The target is a cytidine deaminase from a fungus of the class Agaricomycetes, an enzyme of the kind that converts cytidine to uridine.

Target sequence: MTLSSAERNSLIRAAFEAKDKTYSPYSHFPVGAALLALDGAIIQGCSVDNASYADTICAERVAIVKAVSDGITNFRGLAVTSNLFSAISPCGLCRQVLHEFCGPDMPILLVPGDYPSSDVKETTLGRLFPS

Starting binder, a 67-residue miniprotein: GNPDEKRPLKIIRELYEEAEKLVKEGKKDSEEFKILVAKAFKIAKYAGGYKVVRKLEKEIEELLRNH

Predicted structure:
């Protein structure tokens, strides 16, 4: 399923807004994410550092658990951004969490932090994390 | 090369090198060292996930064991 231009723009904007709200005192590396639910709702997730790096919660995981806590379990788009001028993928440690709720054909927007100076990379969950 | 493919891995290497320098200067307990390590680990999660994180863990453990 493809994202409309309006849906792409909403996801990108929401991911950047989420990045501005992170708790990153240890890493100084904020990451923002936004999910698009089947009904059109946008769910933001910001990354949350911990003093123990292993307990850091990734932005896309925050978005998923927030959505599921509100009864939303079906998604049709994800955007992820950071302060890097290269596109980053969703956290590889969140691979199984994403596969639990997201189909392999779901579009994922990998948004460089200097967007629109650098282009968004669009891919799918299955291409990033093949089973 | 393509910045999207190699930039996060290059950043991890640069952060490790800075962290290594601080350890050799006797600053392994400094806030500077802690920030460099935390940032490197967070980027590693997004660059290659589990494999990259484990490699970095081993490198940091070795560095701290030797100093």
């Amino acid at each position: 399923m493809t994202l409309s231009s309006a849906e792409r723009n909403s996801l990108i904007r929401a991911a950047f807004e989420a990045k501005d709200k992170t708790y990153s005192p240890y890493s100084h590396f904020p990451v923002g994410a936004a999910l698009l639910a089947l009904d059109g709702a946008i769910i933001q997730g910001c990354s949350v550092d911990n003093a123990s790096y292993a307990d850091t919660i990734c932005a896309e995981r925050v978005a998923i658990v927030k959505a599921v806590s509100d009864g939303i379990t079906n998604f049709r788009g994800l955007a992820v951004t950071s302060n890097l001028f290269s596109a980053i993928s969703p956290c590889g440690l969140c691979r199984q969490v994403l596969h639990e709720f997201c189909g392999p054909d779901m579009p994922i927007l990998l948004v460089p932090g200097d967007y629109p100076s650098s282009d968004v990379k669009e891919t799918t969950l299955g291409r990033l994390f093949p089973s | 090369g393509n910045p999207d493919e190699k930039r996060p891995l290059k950043i991890i290497r640069e952060l490790y090198e800075e962290a290594e320098k601080l350890v050799k200067e006797g600053k392994k307990d400094s806030e500077e060292f802690k920030i460099l390590v935390a940032k490197a680990f967070k980027i590693a999660k997004y660059a290659g996930g589990y494999k990259v994180v484990r490699k970095l863990e081993k490198e940091i453990e070795e560095l701290l064991r030797n100093h």

The site is built largely from target loops, including S24 to P30, S47 to C58 (with a short helical stretch at Y53) and L84 to L93. The binder lays its second helix across them, with its first and third helices on the flanks. Nothing here has been made or tested in a lab: all structures and binding effects are computed. Each mutant is compared with the baseline, the best design up to that point.

The first mutant combines A38→H and V53→I. The binder's A38 rests against target Y26 and S27, while its V53 only grazes target Y53. Predicted affinity increases, and the pair becomes part of the baseline. H38 keeps the old contacts, reaches target Y53 and hydrogen bonds to the backbone of A51, while I53 meets target L93. Both larger side chains seem to fill unused space, though this mutant cannot divide the credit.

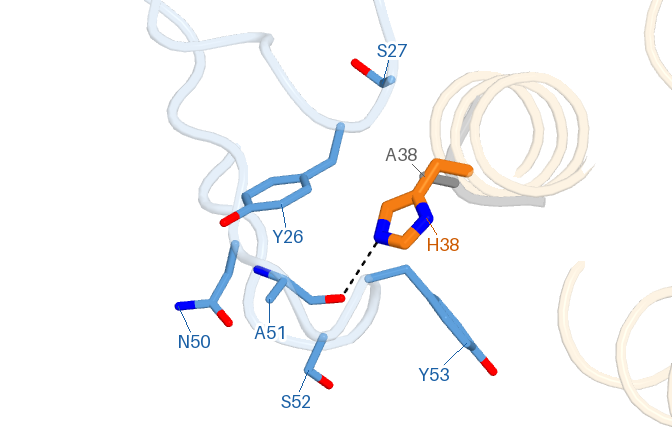
A38→H near target Y26, S27, A51 and Y53, with the old side chain gray, the new one orange and target residues blue. Throughout, dashed lines are the polar contacts of just the one model drawn; the text goes by what most predictions agree on, which may be fewer bonds.

Next is Y46→E. The binder's tyrosine sits among target V31, C58, I88, P90 and C91 and hydrogen bonds to the backbone of A59. The modelled interaction gets far weaker, and the binder has no reliable placement. A mostly nonpolar pocket probably suits an aromatic ring much better than a shorter, charged side chain.

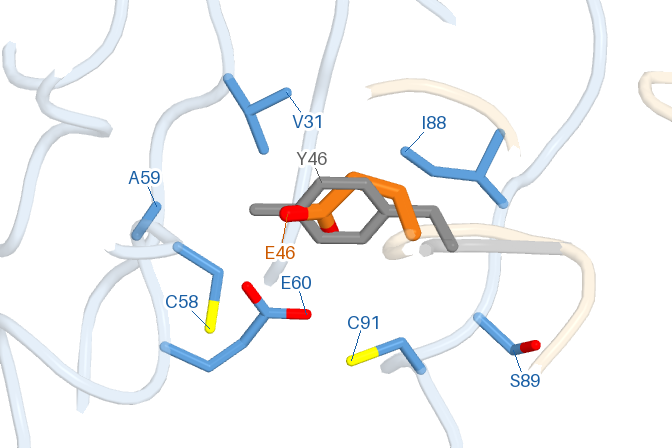
Y46→E with target V31, C58, A59, I88 and C91.

Y46→V comes together with K42→H. Alongside the tyrosine's pocket contacts, this involves binder K42, which forms a salt bridge with target D49, hydrogen bonds to S27, S47 and the F29 backbone, and lies against F29 and T56. The predicted effect is strongly negative, leaving no trustworthy model of the complex. Valine is likely too small for the pocket and histidine too short for the lysine's partners, but either could be responsible.

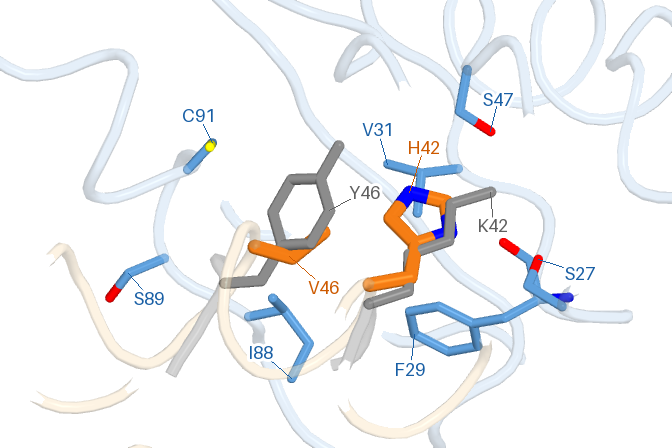
K42→H and Y46→V with target S27, F29, V31, S47 and I88.

Another mutant pairs N2→T with K39→E. Binder N2 brushes target K121, and K39 lies along target S27 and F29. Predicted affinity decreases. The binder's position becomes uncertain, so contacts cannot tell us why or which replacement matters.

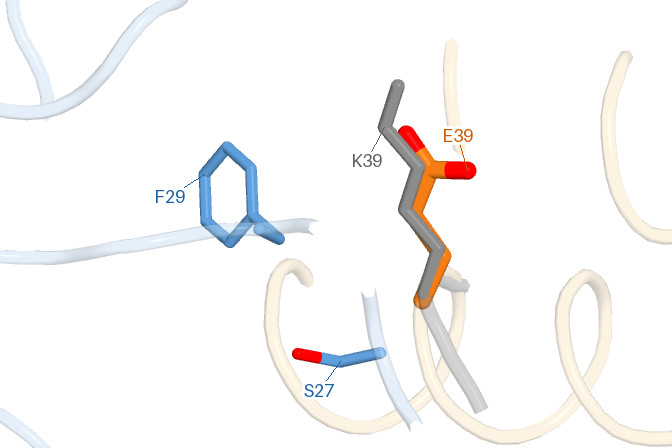
K39→E beside target S27 and F29.

R7→E and Y50→R change residues that touch target S86 and L93, respectively. Together they are predicted to improve binding, and both are carried forward. Each new side chain touches the same target residue as before, so the contacts leave the gain unexplained.

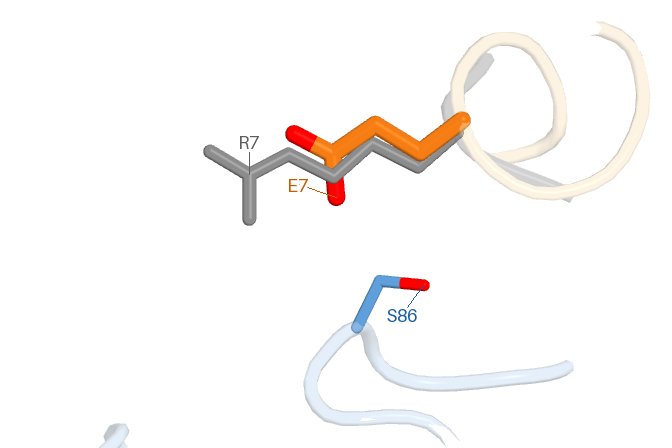
R7→E beside target S86.

I11→N is then combined with Y46→E. Binder I11 leans on target L84, and Y46 occupies its pocket by V31 and I88. Predicted affinity falls sharply, with no dependable pose. Since Y46→E does this alone, we learn little about position 11.

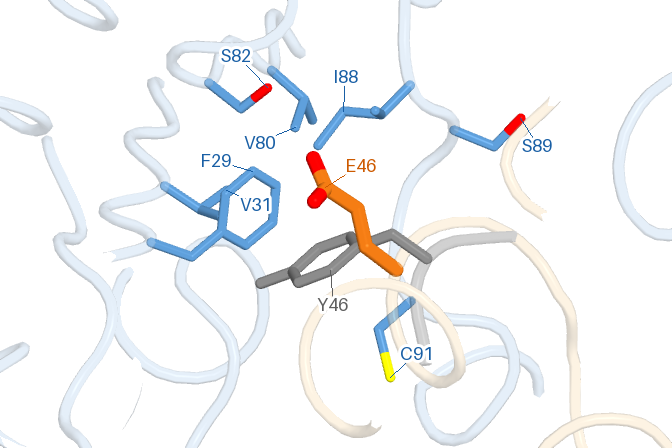
Y46→E near target F29, V31, I88 and C91, with the mutant laid onto the earlier design's pose.

K42→I replaces the binder lysine that bonds with target D49, S24, S27 and S47. The modelled interaction gets weaker. Isoleucine still touches target S27, F29 and T56 and adds Y53, but makes none of the polar bonds. Nearby, binder K45 loses its hold on target C91 and G92 and comes close to the like-charged R61. Nonpolar contact apparently cannot substitute for a charged amine among these partners.

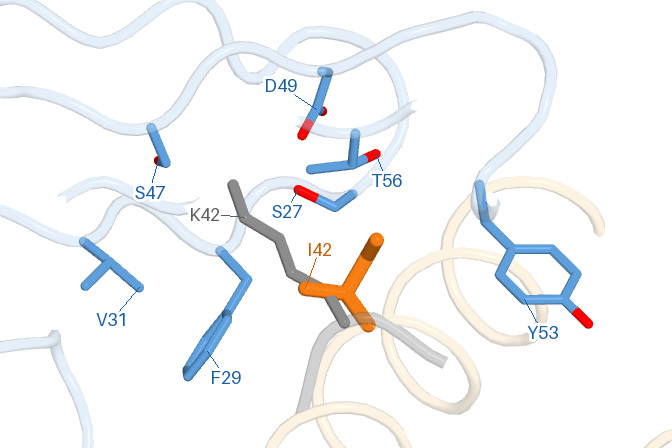
K42→I with target S27, F29, S47, D49, Y53 and T56.

H38→A returns one binder position to its starting residue. In this baseline, the histidine touches target Y26, S27 and Y53 and hydrogen bonds to the backbone of N50 and A51. The replacement is predicted to impair binding. Alanine retains only the Y26 and S27 contacts. This isolates a contribution from H38, probably through its reach and its backbone bonds.

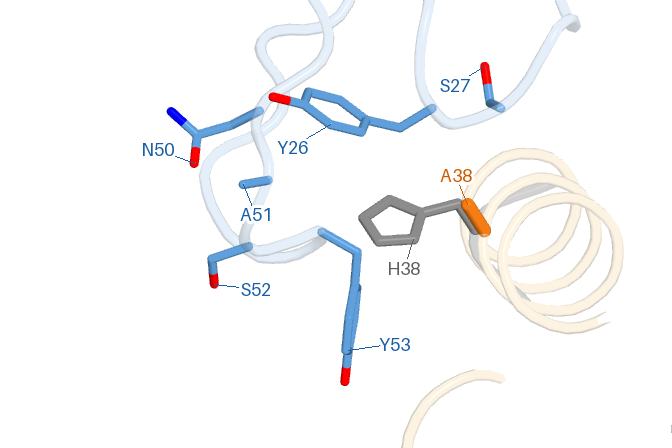
H38→A with target Y26, S27, N50, A51 and Y53.

K42→L and K45→R alter two lysines on the binder's second helix. K42 holds the polar network around target D49, while K45 touches target C91 and L93 and bonds to the backbone of T56 and G92. The predicted effect is large and negative. L42 makes no polar bonds, and R45 bonds to the target's Y53 and T56 backbone but gives up C91 and G92. Losing the K42 network is a likely cause, as with isoleucine, and the bulkier arginine may add to it.

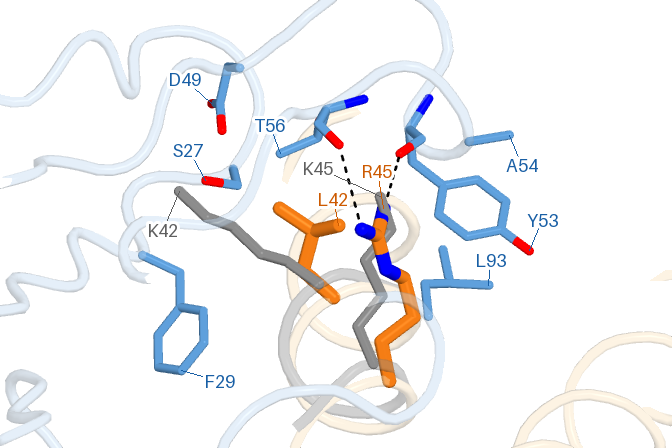
K42→L and K45→R with target S27, F29, D49, Y53, T56 and L93.

The following mutant carries K39→I and E57→Y. Binder K39 runs past target S27 and F29, and E57 both touches and hydrogen bonds to target Y53. Predicted affinity drops steeply, and no convincing pose emerges. A branched residue may fit poorly at 39, or a ring may crowd the target's tyrosine, but neither idea is tested separately.

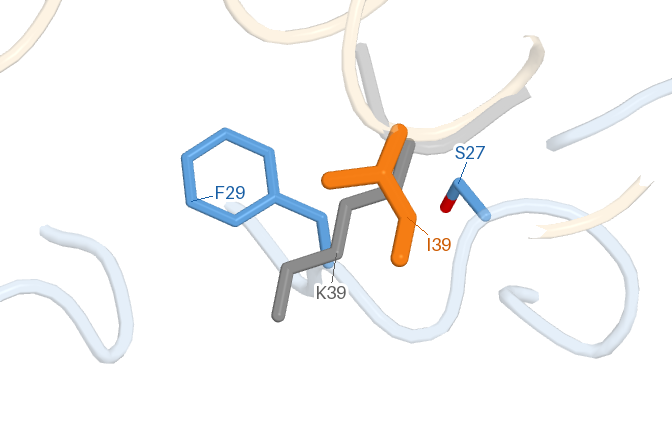
K39→I beside target S27 and F29.

P8→N sits in the binder's first helix, where proline makes only glancing contact with target S86 and I88. The modelled interaction gets much stronger, and this mutant becomes the baseline. N8 hydrogen bonds to target S86 and the A87 backbone. The binder's N-terminal loop also engages: N2 bonds to the A87 backbone and touches L110, and P3 meets K121. Asparagine supplies bonding groups that proline lacks, and removing the rigid ring may let the loop settle against the target.

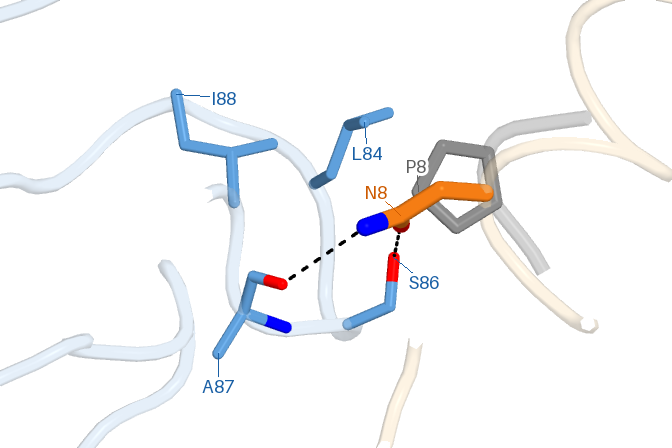
P8→N with target L84, S86, A87 and I88.

F41→I exchanges a binder ring that rests against target Y53. Predicted affinity is essentially unchanged, so the baseline stays. Isoleucine keeps the Y53 contact, although binder H38, K45 and E57 each lose a hydrogen bond. An aromatic residue seems unnecessary here, and not every modelled bond appears to matter equally.

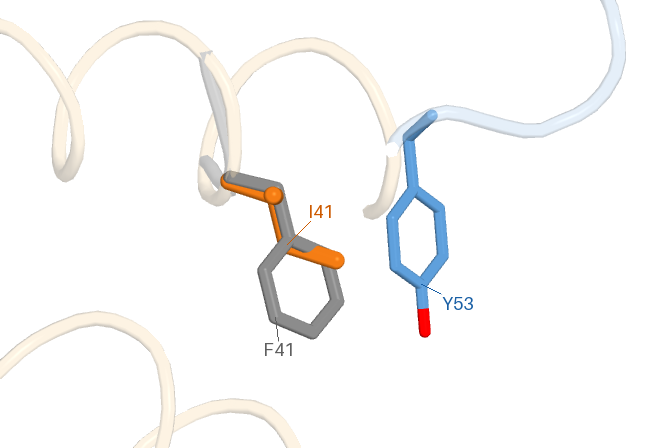
F41→I beside target Y53.

K45→T changes the binder lysine that lies along target C91 and L93 and bonds to the backbone of Y53, T56 and G92. The predicted effect is negative. Only the bond to G92 survives, and that one uses the binder's own backbone. Threonine is probably too short to span the two sides of the site.

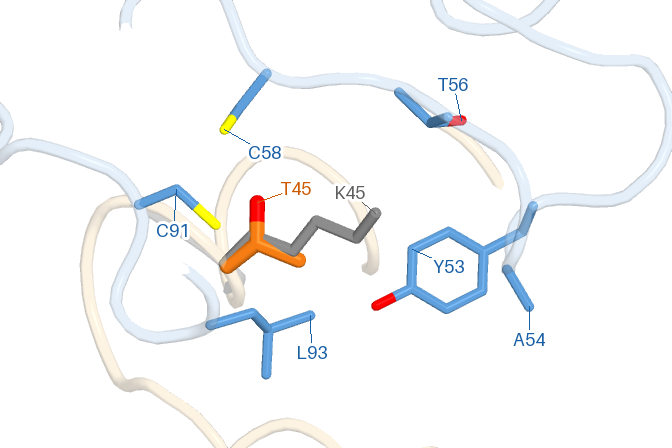
K45→T with target Y53, T56, C91 and L93.

E7→K and F41→L involve binder residues touching target S86 and Y53, respectively. The modelled interaction holds about steady, and neither is adopted. Both contacts persist. Unless opposing effects cancel, position 7 tolerates either charge and position 41 accepts another hydrophobic side chain.

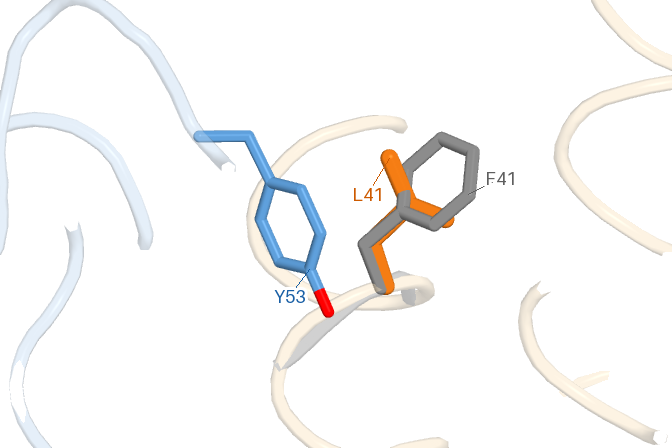
F41→L beside target Y53.

N2→F and D4→Y fall in the binder's N-terminal loop. N2 hydrogen bonds to target S89 and the A87 backbone and touches L110, while D4 touches S86, bonds to the A87 backbone and forms a salt bridge with K121. The pair is predicted to impair binding severely. F2 moves to target R95, and Y4 lies against S86, A87 and K121 without the old polar bonds. Binder K45 also loses several contacts. The rings seem unable to make up for the lost bonds, though their separate effects are unknown.

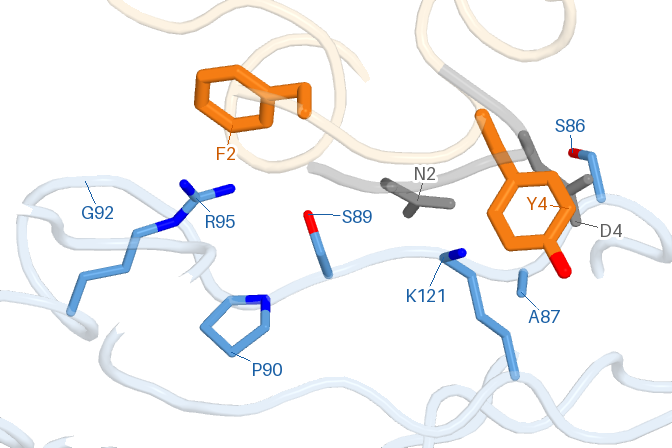
N2→F and D4→Y with target S86, A87, S89, R95 and K121.

I35→V and E57→A shorten two binder residues, one against target H28 and the other hydrogen bonded to target Y53. Predicted affinity decreases. V35 still meets H28, but A57 makes no bond and hardly reaches Y53. That points toward position 57, although F41→I loses the same bond at no evident cost, so reduced packing at either position may matter.

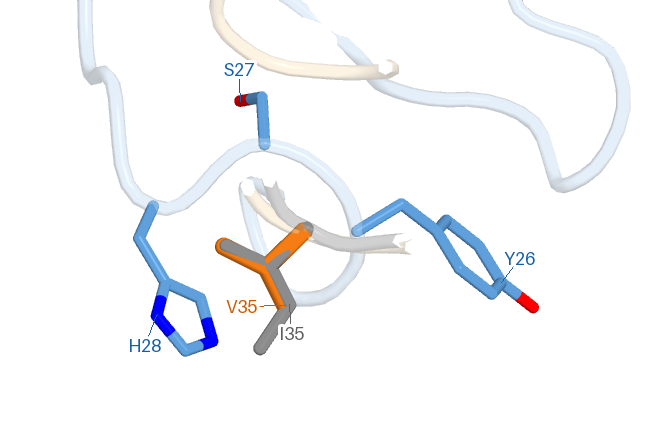
I35→V with target Y26, S27 and H28.

The best design overall is the P8→N mutant, which also carries A38→H, V53→I, R7→E and Y50→R. Its predicted binding is far stronger than the starting design's, and its interface is modelled with confidence.

Final sequence: GNPDEKENLKIIRELYEEAEKLVKEGKKDSEEFKILVHKAFKIAKYAGGRKVIRKLEKEIEELLRNH

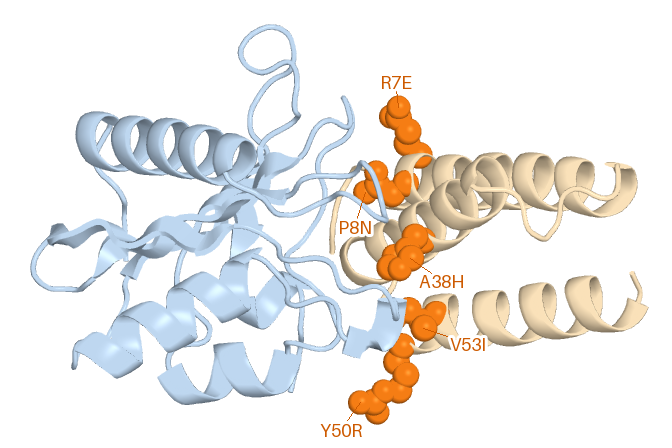
The final complex, with the target pale blue, the binder pale orange and side chains that differ from the start as orange spheres.

For this target, the predictions favor a binder anchored by its second helix. They call for tyrosine at 46 in the pocket by target V31, C58 and I88, lysine at 42 to meet D49 and its polar neighbors, a long side chain such as lysine at 45, and histidine at 38 reaching the backbone around N50. They also favor small polar residues along the target's S86 to S89 loop: asparagine at binder position 8 and, on evidence from a double replacement, N2 and D4. Position 41 accepts several hydrophobic residues, and position 7 appears tolerant. Binder I35, K39 and E57 are worth keeping, though none was changed alone. The predictions argue against an acid at 46, a nonpolar residue at 42, short side chains at 38 or 45, proline at 8, and aromatic rings together at 2 and 4.